The target was a dehydratase, an enzyme that removes water from its substrate. Its binding site took in the N-terminal segment, a short basic strand, and neighbouring loops and helices. The binder was a helical minibinder of 79 residues.

Target sequence: MSADKFRPREPYRTFEDLSLGERRKSRSRTVTQEEILEFARSFDPQWFHTDPESAKHSVFGQVVASGIHVLALWRQLDHEINWDIDFVCGVGWDELRLKRAIRAGDTIHVTSEIVSLEPSRSRADRGTARTRYAVVLEDGTEAVTFTSINLVYTRDGRQRMVGTAQ

Starting binder sequence: ERLYDVILEEVAWIVFRIDFDLDFDEAEEKAKEIRRKIREEGLSVEDAVAEVLPELLESSKRSIAKNMERFFEWVARRQ

Backbone model:
């Protein structure tokens, strides 16, 4: 409530509004050492994520972001470009690859592409979307790749939800 | 006027996230021109997009237009 004055607007695109091959990109964002340390101390306290002096002796040569942190950054950036899709929920991720460590000072953005749209055979209120994602470095390197699997409301299914908290 | 600004902001986002060659400030300028052509020149959404972003792939132009039309429909229903 207090910090969510930037709360996303209500989604307006249902399953029928999605197209195979639809591509989107986010804004770029520079990852700071301070945020790397803060996240890691709470959620992934490996020494090469939390201690700049010790990390100089790691295979990375410096502090790098936790892979979990990079996924959190992915979701933050993805939301600004795909908030308009009326998701039911996430189902899973396929083929997650952490190809390149993210270092302090790296600038990243996210790209998405819808690669599969499958109406549910058993549920008329939703369909399944598979979206290929990349977390991309400034030089074009895809540091993280995966396919996200999401359920998306159909227009009819959304209408039956009128008046709910969602 | 406030509704006009909200609509313009979302059109800028639609342009930005689909046209990979633009930064957000550039997309906002394109959105203003698209909106002006629709409102002041009476163009369809599709024609306005095509005039303002002529160098985009046809699939990208259709995507922008489809997204804008769905957004405008959604706005109209919420009055």
């Amino acid at each position: 409530m207090s910090a969510d004055k930037f709360r996303p607007r209500e989604p307006y695109r249902t399953f029928e509004d999605l197209s195979l091959g639809e591509r989107r990109k986010s804004r770029s964002r520079t990852v700071t050492q301070e945020e790397i340390l803060e996240f890691a101390r709470s959620f992934d306290p490996q020494w090469f994520h939390t201690d700049p002096e010790s990390a100089k002796h790691s295979v990375f040569g410096q502090v790098v972001a936790s892979g979990i942190h990079v996924l959190a950054l992915w979701r933050q950036l993805d939301h600004e470009i795909n908030w308009d899709i009326d998701f039911v929920c996430g189902v899973g991720w396929d083929e997650l690859r952490l190809k390149r460590a993210i270092r302090a000072g790296d600038t990243i953005h996210v790209t998405s592409e819808i690669v599969s749209l499958e109406p549910s055979r058993s549920r008329a209120d939703r369909g399944t979307a598979r979206t290929r994602y990349a977390v991309v470095l400034e030089d074009g390197t895809e540091a993280v790749t995966f396919t996200s699997i999401n359920l998306v409301y159909t227009r009819d299914g959304r209408q039956r939800m009128v008046g709910t908290a969602q | 006027e406030r509704l006009y600004d909200v609509i313009l902001e979302e059109v800028a986002w639609i342009v930005f996230r689909i046209d990979f060659d633009l930064d957000f400030d550039e997309a906002e300028e394109k959105a203003k021109e698209i909106r002006r052509k629709i409102r002041e020149e009476g163009l369809s959404v599709e024609d306005a997009v095509a005039e303002v972003l002529p160098e985009l792939l046809e699939s990208s132009k259709r995507s922008i237009a489809k997204n804008m039309e769905r957004f405008f429909e959604w706005v109209a229903r919420r009055q």

All structures and effects on binding described here came from prediction, and none was measured at the bench. Each mutant carried two swaps in the binder and was compared with the baseline, the best design up to that point.

At the start, binder helix 1 and the following loop lay along target residues Arg23 to Arg27, while helix 4 faced the target's Tyr12 and Asp17.

## Mutant 1: positions 66 and 70

Lys66 to Arg with Arg70 to Val rendered the binder far weaker in the prediction. In helix 4, Lys66 had touched target Asp17 and hydrogen-bonded to Ser19, while Arg70 had formed a salt bridge with Asp17 and a hydrogen bond to the backbone of target Tyr12. The mutant could not be placed reliably, so there were no new contacts to explain the drop or assign it to either swap. The starting design remained the baseline.

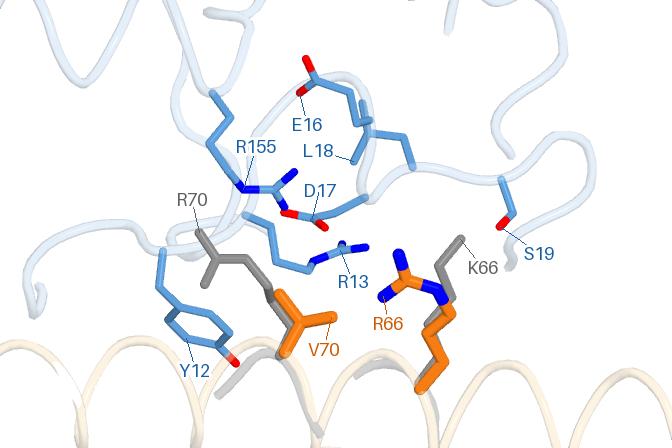
Arg70 to Val and Lys66 to Arg, overlaid on the earlier pose, with old side chains gray, new ones orange, and target residues including Tyr12, Asp17 and Ser19 blue. Dashes in these pictures mark polar contacts in a single prediction; the text follows the consensus of the predictions, so the two can differ.

## Mutant 2: positions 2 and 66

Arg2 to Thr with Lys66 to Arg was predicted to be beneficial. Arg2 had made no lasting contact, and Thr2 only grazed target Ala3. Arg66 gave up the lysine's contacts for a glancing one with target Glu16. Meanwhile, binder Glu1 gained a salt bridge to target Arg7, perhaps because removing the positive charge next door made that approach easier. Both swaps were carried forward.

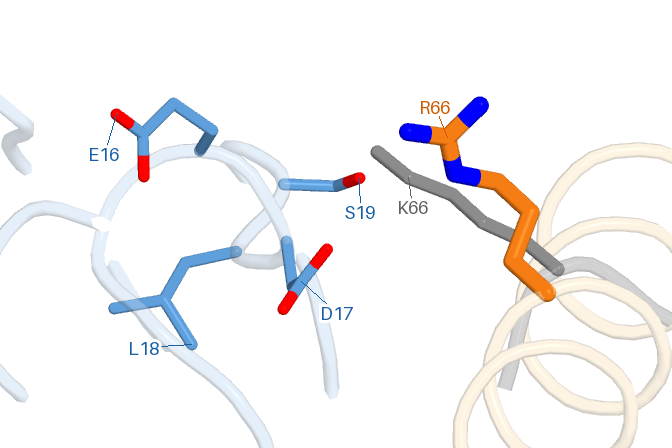
Lys66 to Arg beside target Glu16, Asp17, Leu18 and Ser19.

## Mutant 3: positions 2 and 67

Under Thr2 to Trp and Asn67 to Asp, predicted affinity fell steeply. Thr2 had been peripheral, but Asn67 had hydrogen-bonded to target Tyr12 and Arg24. No dependable complex emerged. Aspartate keeps the shape of asparagine but adds a charge and loses the amide donor, which may have mattered, as may the bulk of the tryptophan. Neither swap was kept.

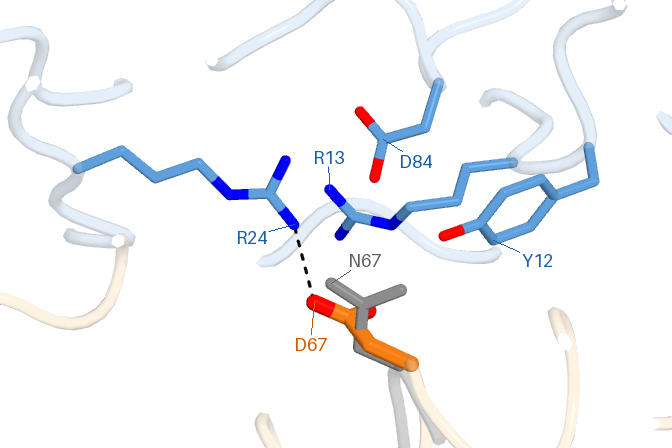
Asn67 to Asp among target Tyr12, Arg13, Arg24 and Asp84.

## Mutant 4: positions 3 and 75

Leu3 to Arg with Val75 to Ala had a strongly unfavorable effect on computed binding. Both original side chains had rested against target Phe6, one from helix 1 and the other from helix 4. The mutant's position on the target was uncertain, but withdrawing hydrophobic cover from that ring in two places was a plausible cause. The baseline stood.

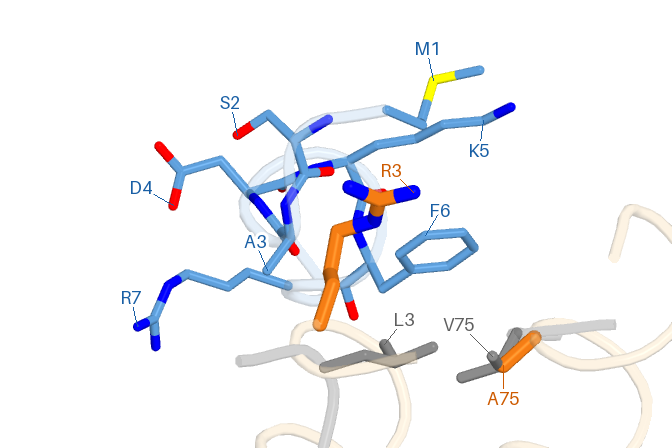
Leu3 to Arg and Val75 to Ala, overlaid on the earlier pose, near target residues Met1 to Arg7.

## Mutant 5: positions 3 and 67

Leu3 to Val with Asn67 to Gln came out worse than the baseline in the prediction. The shorter valine no longer held a steady contact with target Phe6. Gln67 kept the hydrogen bond to target Arg24 and leaned on Arg13, but lost the bond to Tyr12, possibly because the extra methylene displaced its amide. Either loss could have contributed, and both swaps were dropped.

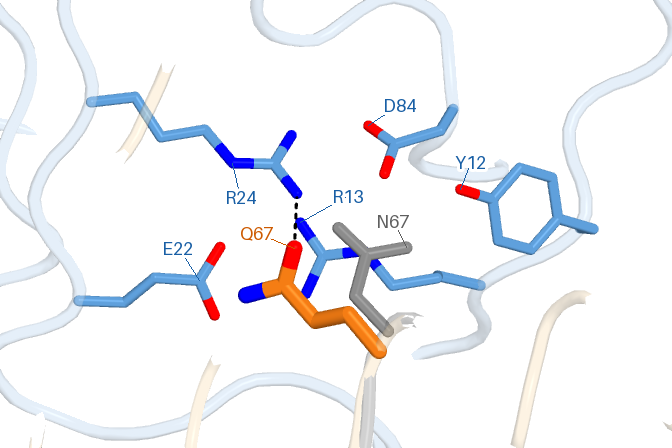
Asn67 to Gln with target Tyr12, Arg13, Glu22 and Arg24.

## Mutant 6: positions 16 and 22

Phe16 to Tyr with Leu22 to Gln was expected to be highly detrimental to binding. Both original residues had made backbone hydrogen bonds to target Lys25, and Phe16 had also lain along Lys25, Ser26 and Arg27. The mutant found no convincing binding mode. Side-chain swaps leave backbone groups available, so the added polarity may have acted indirectly, by unsettling the end of helix 1 and its loop. The baseline was unchanged.

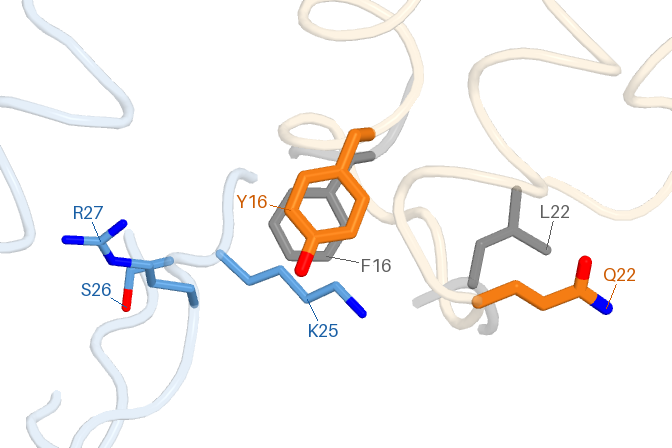
Phe16 to Tyr and Leu22 to Gln beside target Lys25, Ser26 and Arg27.

## Mutant 7: positions 67 and 74

Asn67 to Gln with Trp74 to Gln made for a weaker predicted binder. Gln67 again traded the hydrogen bond to target Tyr12 for contact with Arg13. Trp74 had spanned target Phe6, Arg7, Pro8 and Tyr12, whereas Gln74 reached only Tyr12. Binder Val75 and Arg78 also came away from Phe6, and binder Glu1 lost its salt bridge. This suggested that the broad indole helped seat the target's N-terminal segment, although its role was not isolated. Neither swap was retained.

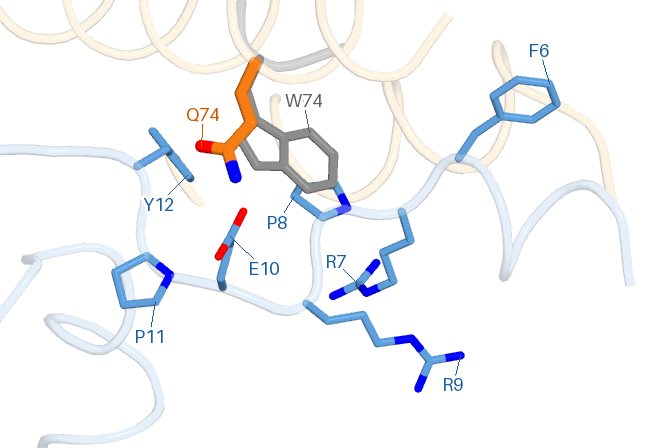
Trp74 to Gln alongside target residues Phe6 to Tyr12.

## Mutant 8: positions 6 and 79

For Val6 to Phe with Gln79 to Met, the computed verdict was severely detrimental. Binder Val6 had nestled among target Ala3, Phe6 and Arg7, and the binder's terminal Gln79 had touched the same Phe6. A phenyl ring may have been too large for the valine's space, though there was no trustworthy complex to confirm it. The mutant was set aside.

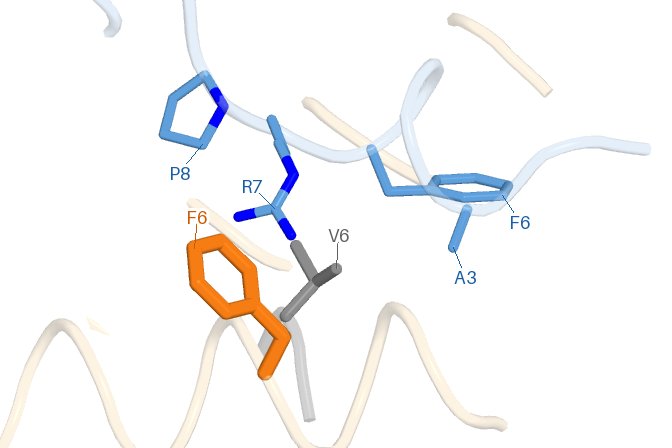
Val6 to Phe, overlaid on the earlier pose, among target Ala3, Phe6, Arg7 and Pro8.

## Mutant 9: positions 13 and 75

With Trp13 to Glu and Val75 to Glu, modelled affinity went down sharply. Trp13 had lain against target Arg27 and Glu80, and Val75 against target Phe6. The mutant's placement was unresolved. In the old arrangement, one new carboxylate would have sat near Glu80 and the other against an aromatic ring, probably outweighing any attraction to Arg27. Both swaps were discarded.

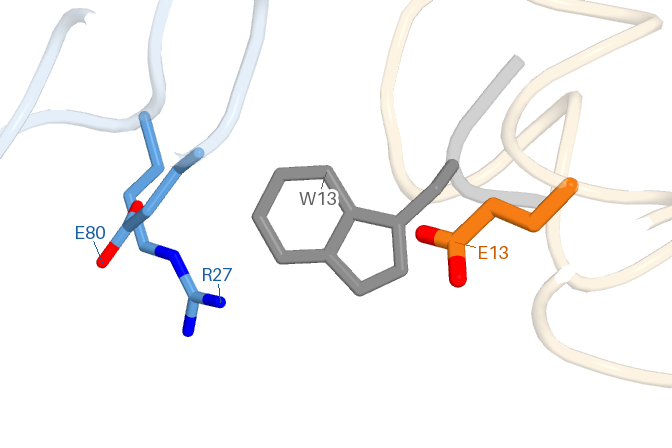
Trp13 to Glu with target Arg27 and Glu80.

## Mutant 10: positions 3 and 35

Leu3 to Ala with Arg35 to Leu was favorable for predicted binding. Despite its size, the alanine still touched target Phe6. Position 35, in helix 2, had no stable target contact before or after, and binder Arg66 gained a hydrogen bond to target Ser19. Alanine and leucine both suit helices, so an effect on the binder's own fold was possible, but the contacts explained little. This mutant became the baseline.

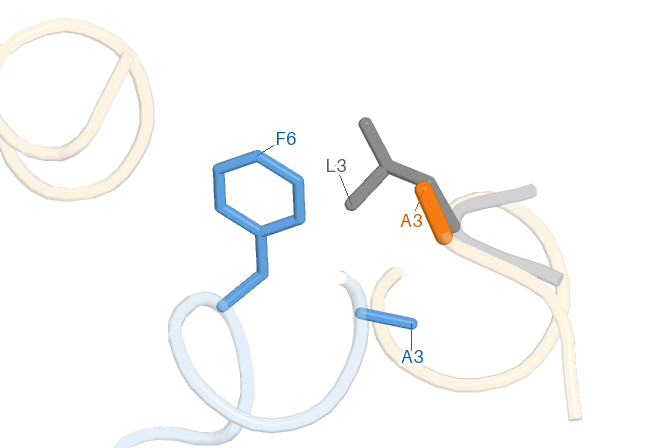
Leu3 to Ala next to target Ala3 and Phe6.

## Mutant 11: positions 24 and 70

Phe24 to Glu with Arg70 to Val was predicted to bind better than the baseline. Phe24 had made no persistent contact, whereas Glu24 reached from helix 2 to form a salt bridge with target Arg27. Val70 stayed against target Tyr12 and Asp17, giving up the salt bridge to Asp17 but also removing a positive charge near target Arg155.

Binder Trp13 and Arg17 gained hydrogen bonds to the backbone of target Glu80 and Ile81, respectively, while a few contacts lapsed, including that of binder Asn67 with Tyr12. Better charge matching was a reasonable explanation, and both swaps were kept. The baseline now contained both swaps of mutant 1, so their effect evidently depended on the surrounding sequence.

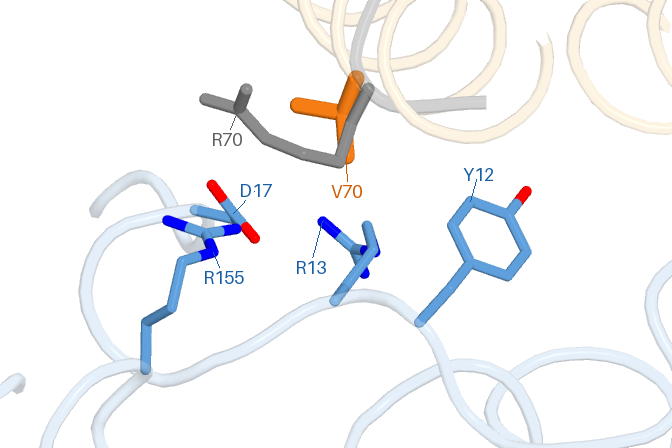
Arg70 to Val among target Tyr12, Arg13, Asp17 and Arg155.

## Mutant 12: positions 3 and 71

Relative to the baseline, Ala3 to Leu with Phe71 to Val was expected to harm binding greatly. Phe71 had covered target Pro8 and Tyr12, and valine held neither. Leu3 did not keep the alanine's contact with target Phe6, binder Val6 left target Phe6 and Arg7, and binder Glu1 lost its salt bridge. Because earlier baselines had accommodated Leu3, the missing aromatic ring seemed the likelier cause. Neither swap went forward.

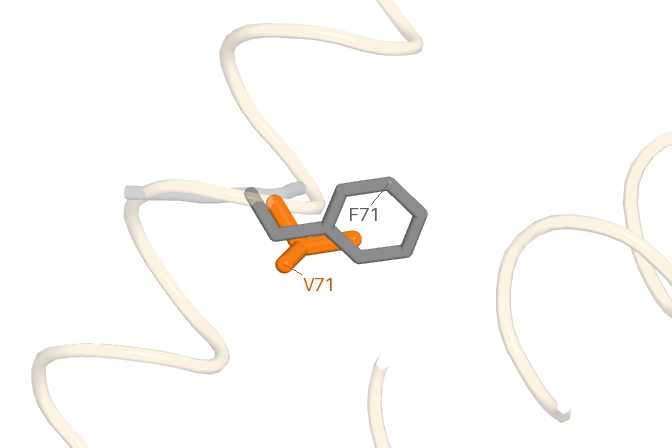
Phe71 to Val, with the old binder overlaid on the new pose and no target residue near enough to draw.

## Mutant 13: positions 9 and 24

Glu9 to Asp with Glu24 to Trp left the binder less potent in the prediction. The glutamates had formed salt bridges with target Arg7 and Arg27, respectively, and neither replacement engaged the target consistently. Aspartate was presumably too short, and tryptophan offered no charge. Binder Trp74 left target Phe6 and, along with binder Arg78, picked up target Glu10, which apparently did not compensate. The baseline stayed.

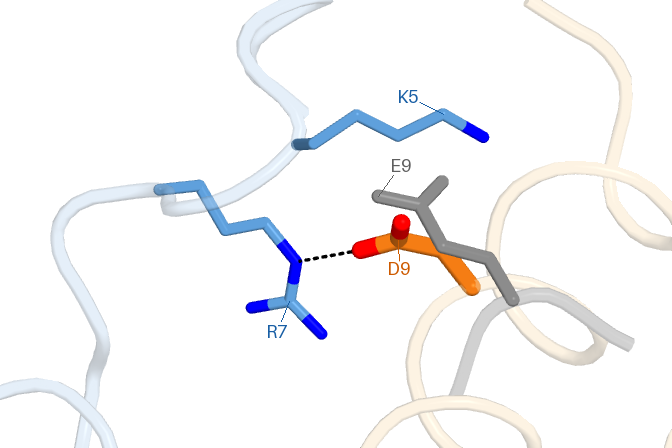
Glu9 to Asp near target Lys5 and Arg7.

## Mutant 14: positions 17 and 20

Arg17 to Trp with Phe20 to Asp was computed to be beneficial. Trp17 preserved the contacts with target Arg24 and Ile81 and the backbone hydrogen bond with Lys25. It lost the salt bridge to target Asp84, but no longer put a positive charge beside Arg24. Phe20 had covered target Arg23, Arg24, Lys25 and Thr111, whereas Asp20 merely brushed Lys25, and binder Trp13 lost touch with target Glu80 and Ile81.

The thinner contacts did not explain the gain, though a more negative binder surface may have suited this basic strand. Both swaps entered the baseline.

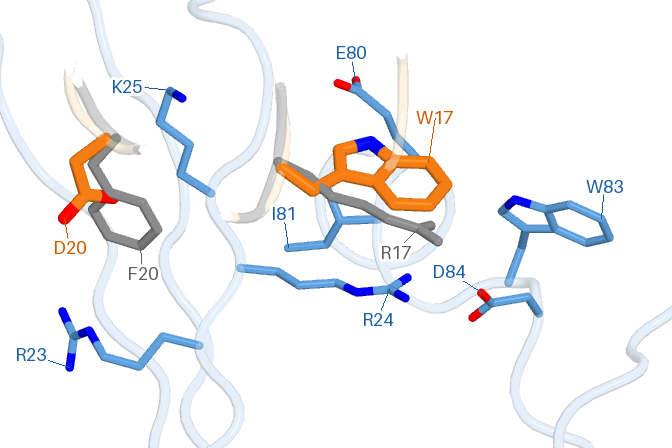
Arg17 to Trp and Phe20 to Asp with target Arg23, Arg24, Lys25, Ile81 and Asp84.

## Mutant 15: positions 3 and 17

Under Ala3 to Arg and Trp17 to Phe, predicted affinity went down. Arg3 still met target Phe6, and Phe17 kept the tryptophan's contacts with target Arg24, Lys25 and Ile81. Only the contact between binder Val70 and target Arg13 disappeared, leaving the cause unclear. A smaller ring at 17 or a charge beside target Phe6 could have been responsible. The swaps were not kept.

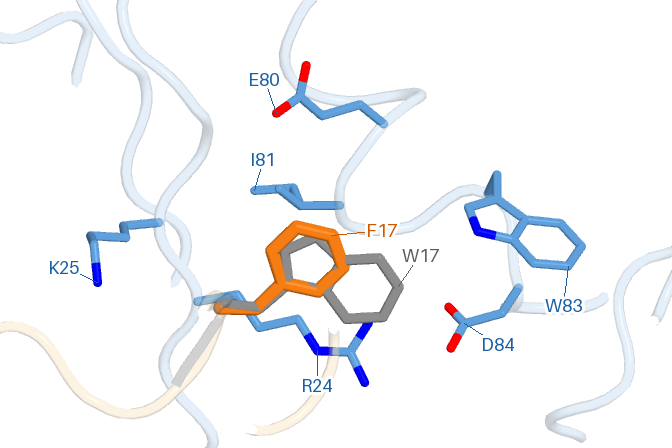
Trp17 to Phe beside target Arg24, Lys25, Ile81 and Trp83.

## Mutant 16: positions 16 and 19

Phe16 to Met with Asp19 to Ala was unfavorable for modelled binding. Phe16 had stretched along target Lys25 to Arg27, but methionine touched only Arg27. The backbone hydrogen bonds from binder positions 16, 19 and 22 to Lys25 all vanished, suggesting that the loop had lost the shape that cradled this lysine. Salt bridges from binder Asp20 to Lys25 and binder Glu24 to Arg27 apparently did not make up for it. The baseline was retained.

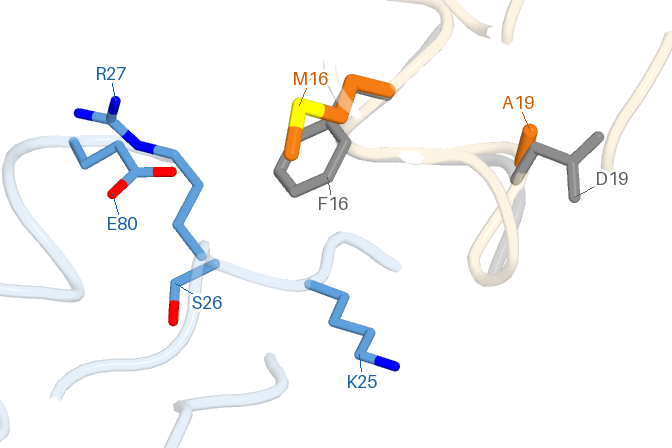
Phe16 to Met and Asp19 to Ala with target Lys25, Ser26, Arg27 and Glu80.

## The overall best design

Mutant 14 ranked highest, with a confidently modelled interface and far better predicted binding than the start. It carried Arg2 to Thr, Leu3 to Ala, Arg17 to Trp, Phe20 to Asp, Phe24 to Glu, Arg35 to Leu, Lys66 to Arg and Arg70 to Val.

Final binder sequence: ETAYDVILEEVAWIVFWIDDDLDEDEAEEKAKEILRKIREEGLSVEDAVAEVLPELLESSKRSIARNMEVFFEWVARRQ

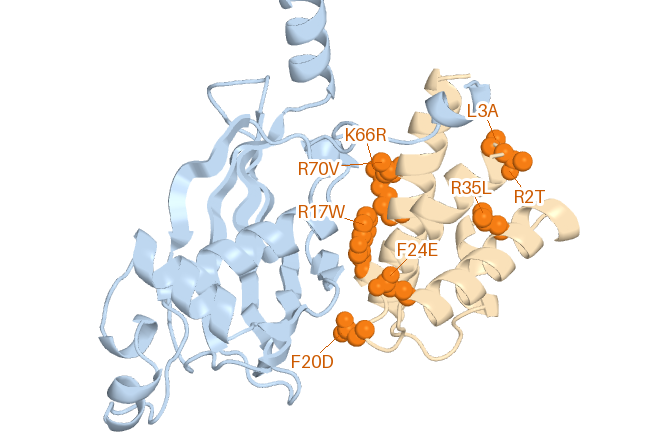
The whole final complex, with the target pale blue, the binder pale orange, and side chains that differ from the start as orange spheres.

## What the target wanted

Because the swaps came in pairs, preferences at single positions remained inferences. Around target Phe6, Pro8 and Tyr12, the predictions favored large aromatics at binder positions 71 and 74, supported by small hydrophobic residues: alanine at 3 and valine at 6, 70 and 75. Along target Arg24 to Arg27, they favored the binder's aromatic Trp13, Phe16 and Trp17, followed by a loop presenting its backbone to target Lys25.

They also favored complementary charge, with binder Glu1 and Glu9 at target Arg7, binder Arg66 at target Asp17, and binder Asp20 and Glu24 near the basic strand, although Glu24 ended up touching target Arg27 without a salt bridge. Asparagine was preferred at 67, where it finally hydrogen-bonded to target Arg13, Glu22 and Arg24.

The predictions argued against charged residues facing target Phe6, extra bulk at binder position 6, a shorter acid at 9, aspartate or glutamine at 67, and smaller or more polar replacements for the aromatics at 13, 16, 17, 71 and 74.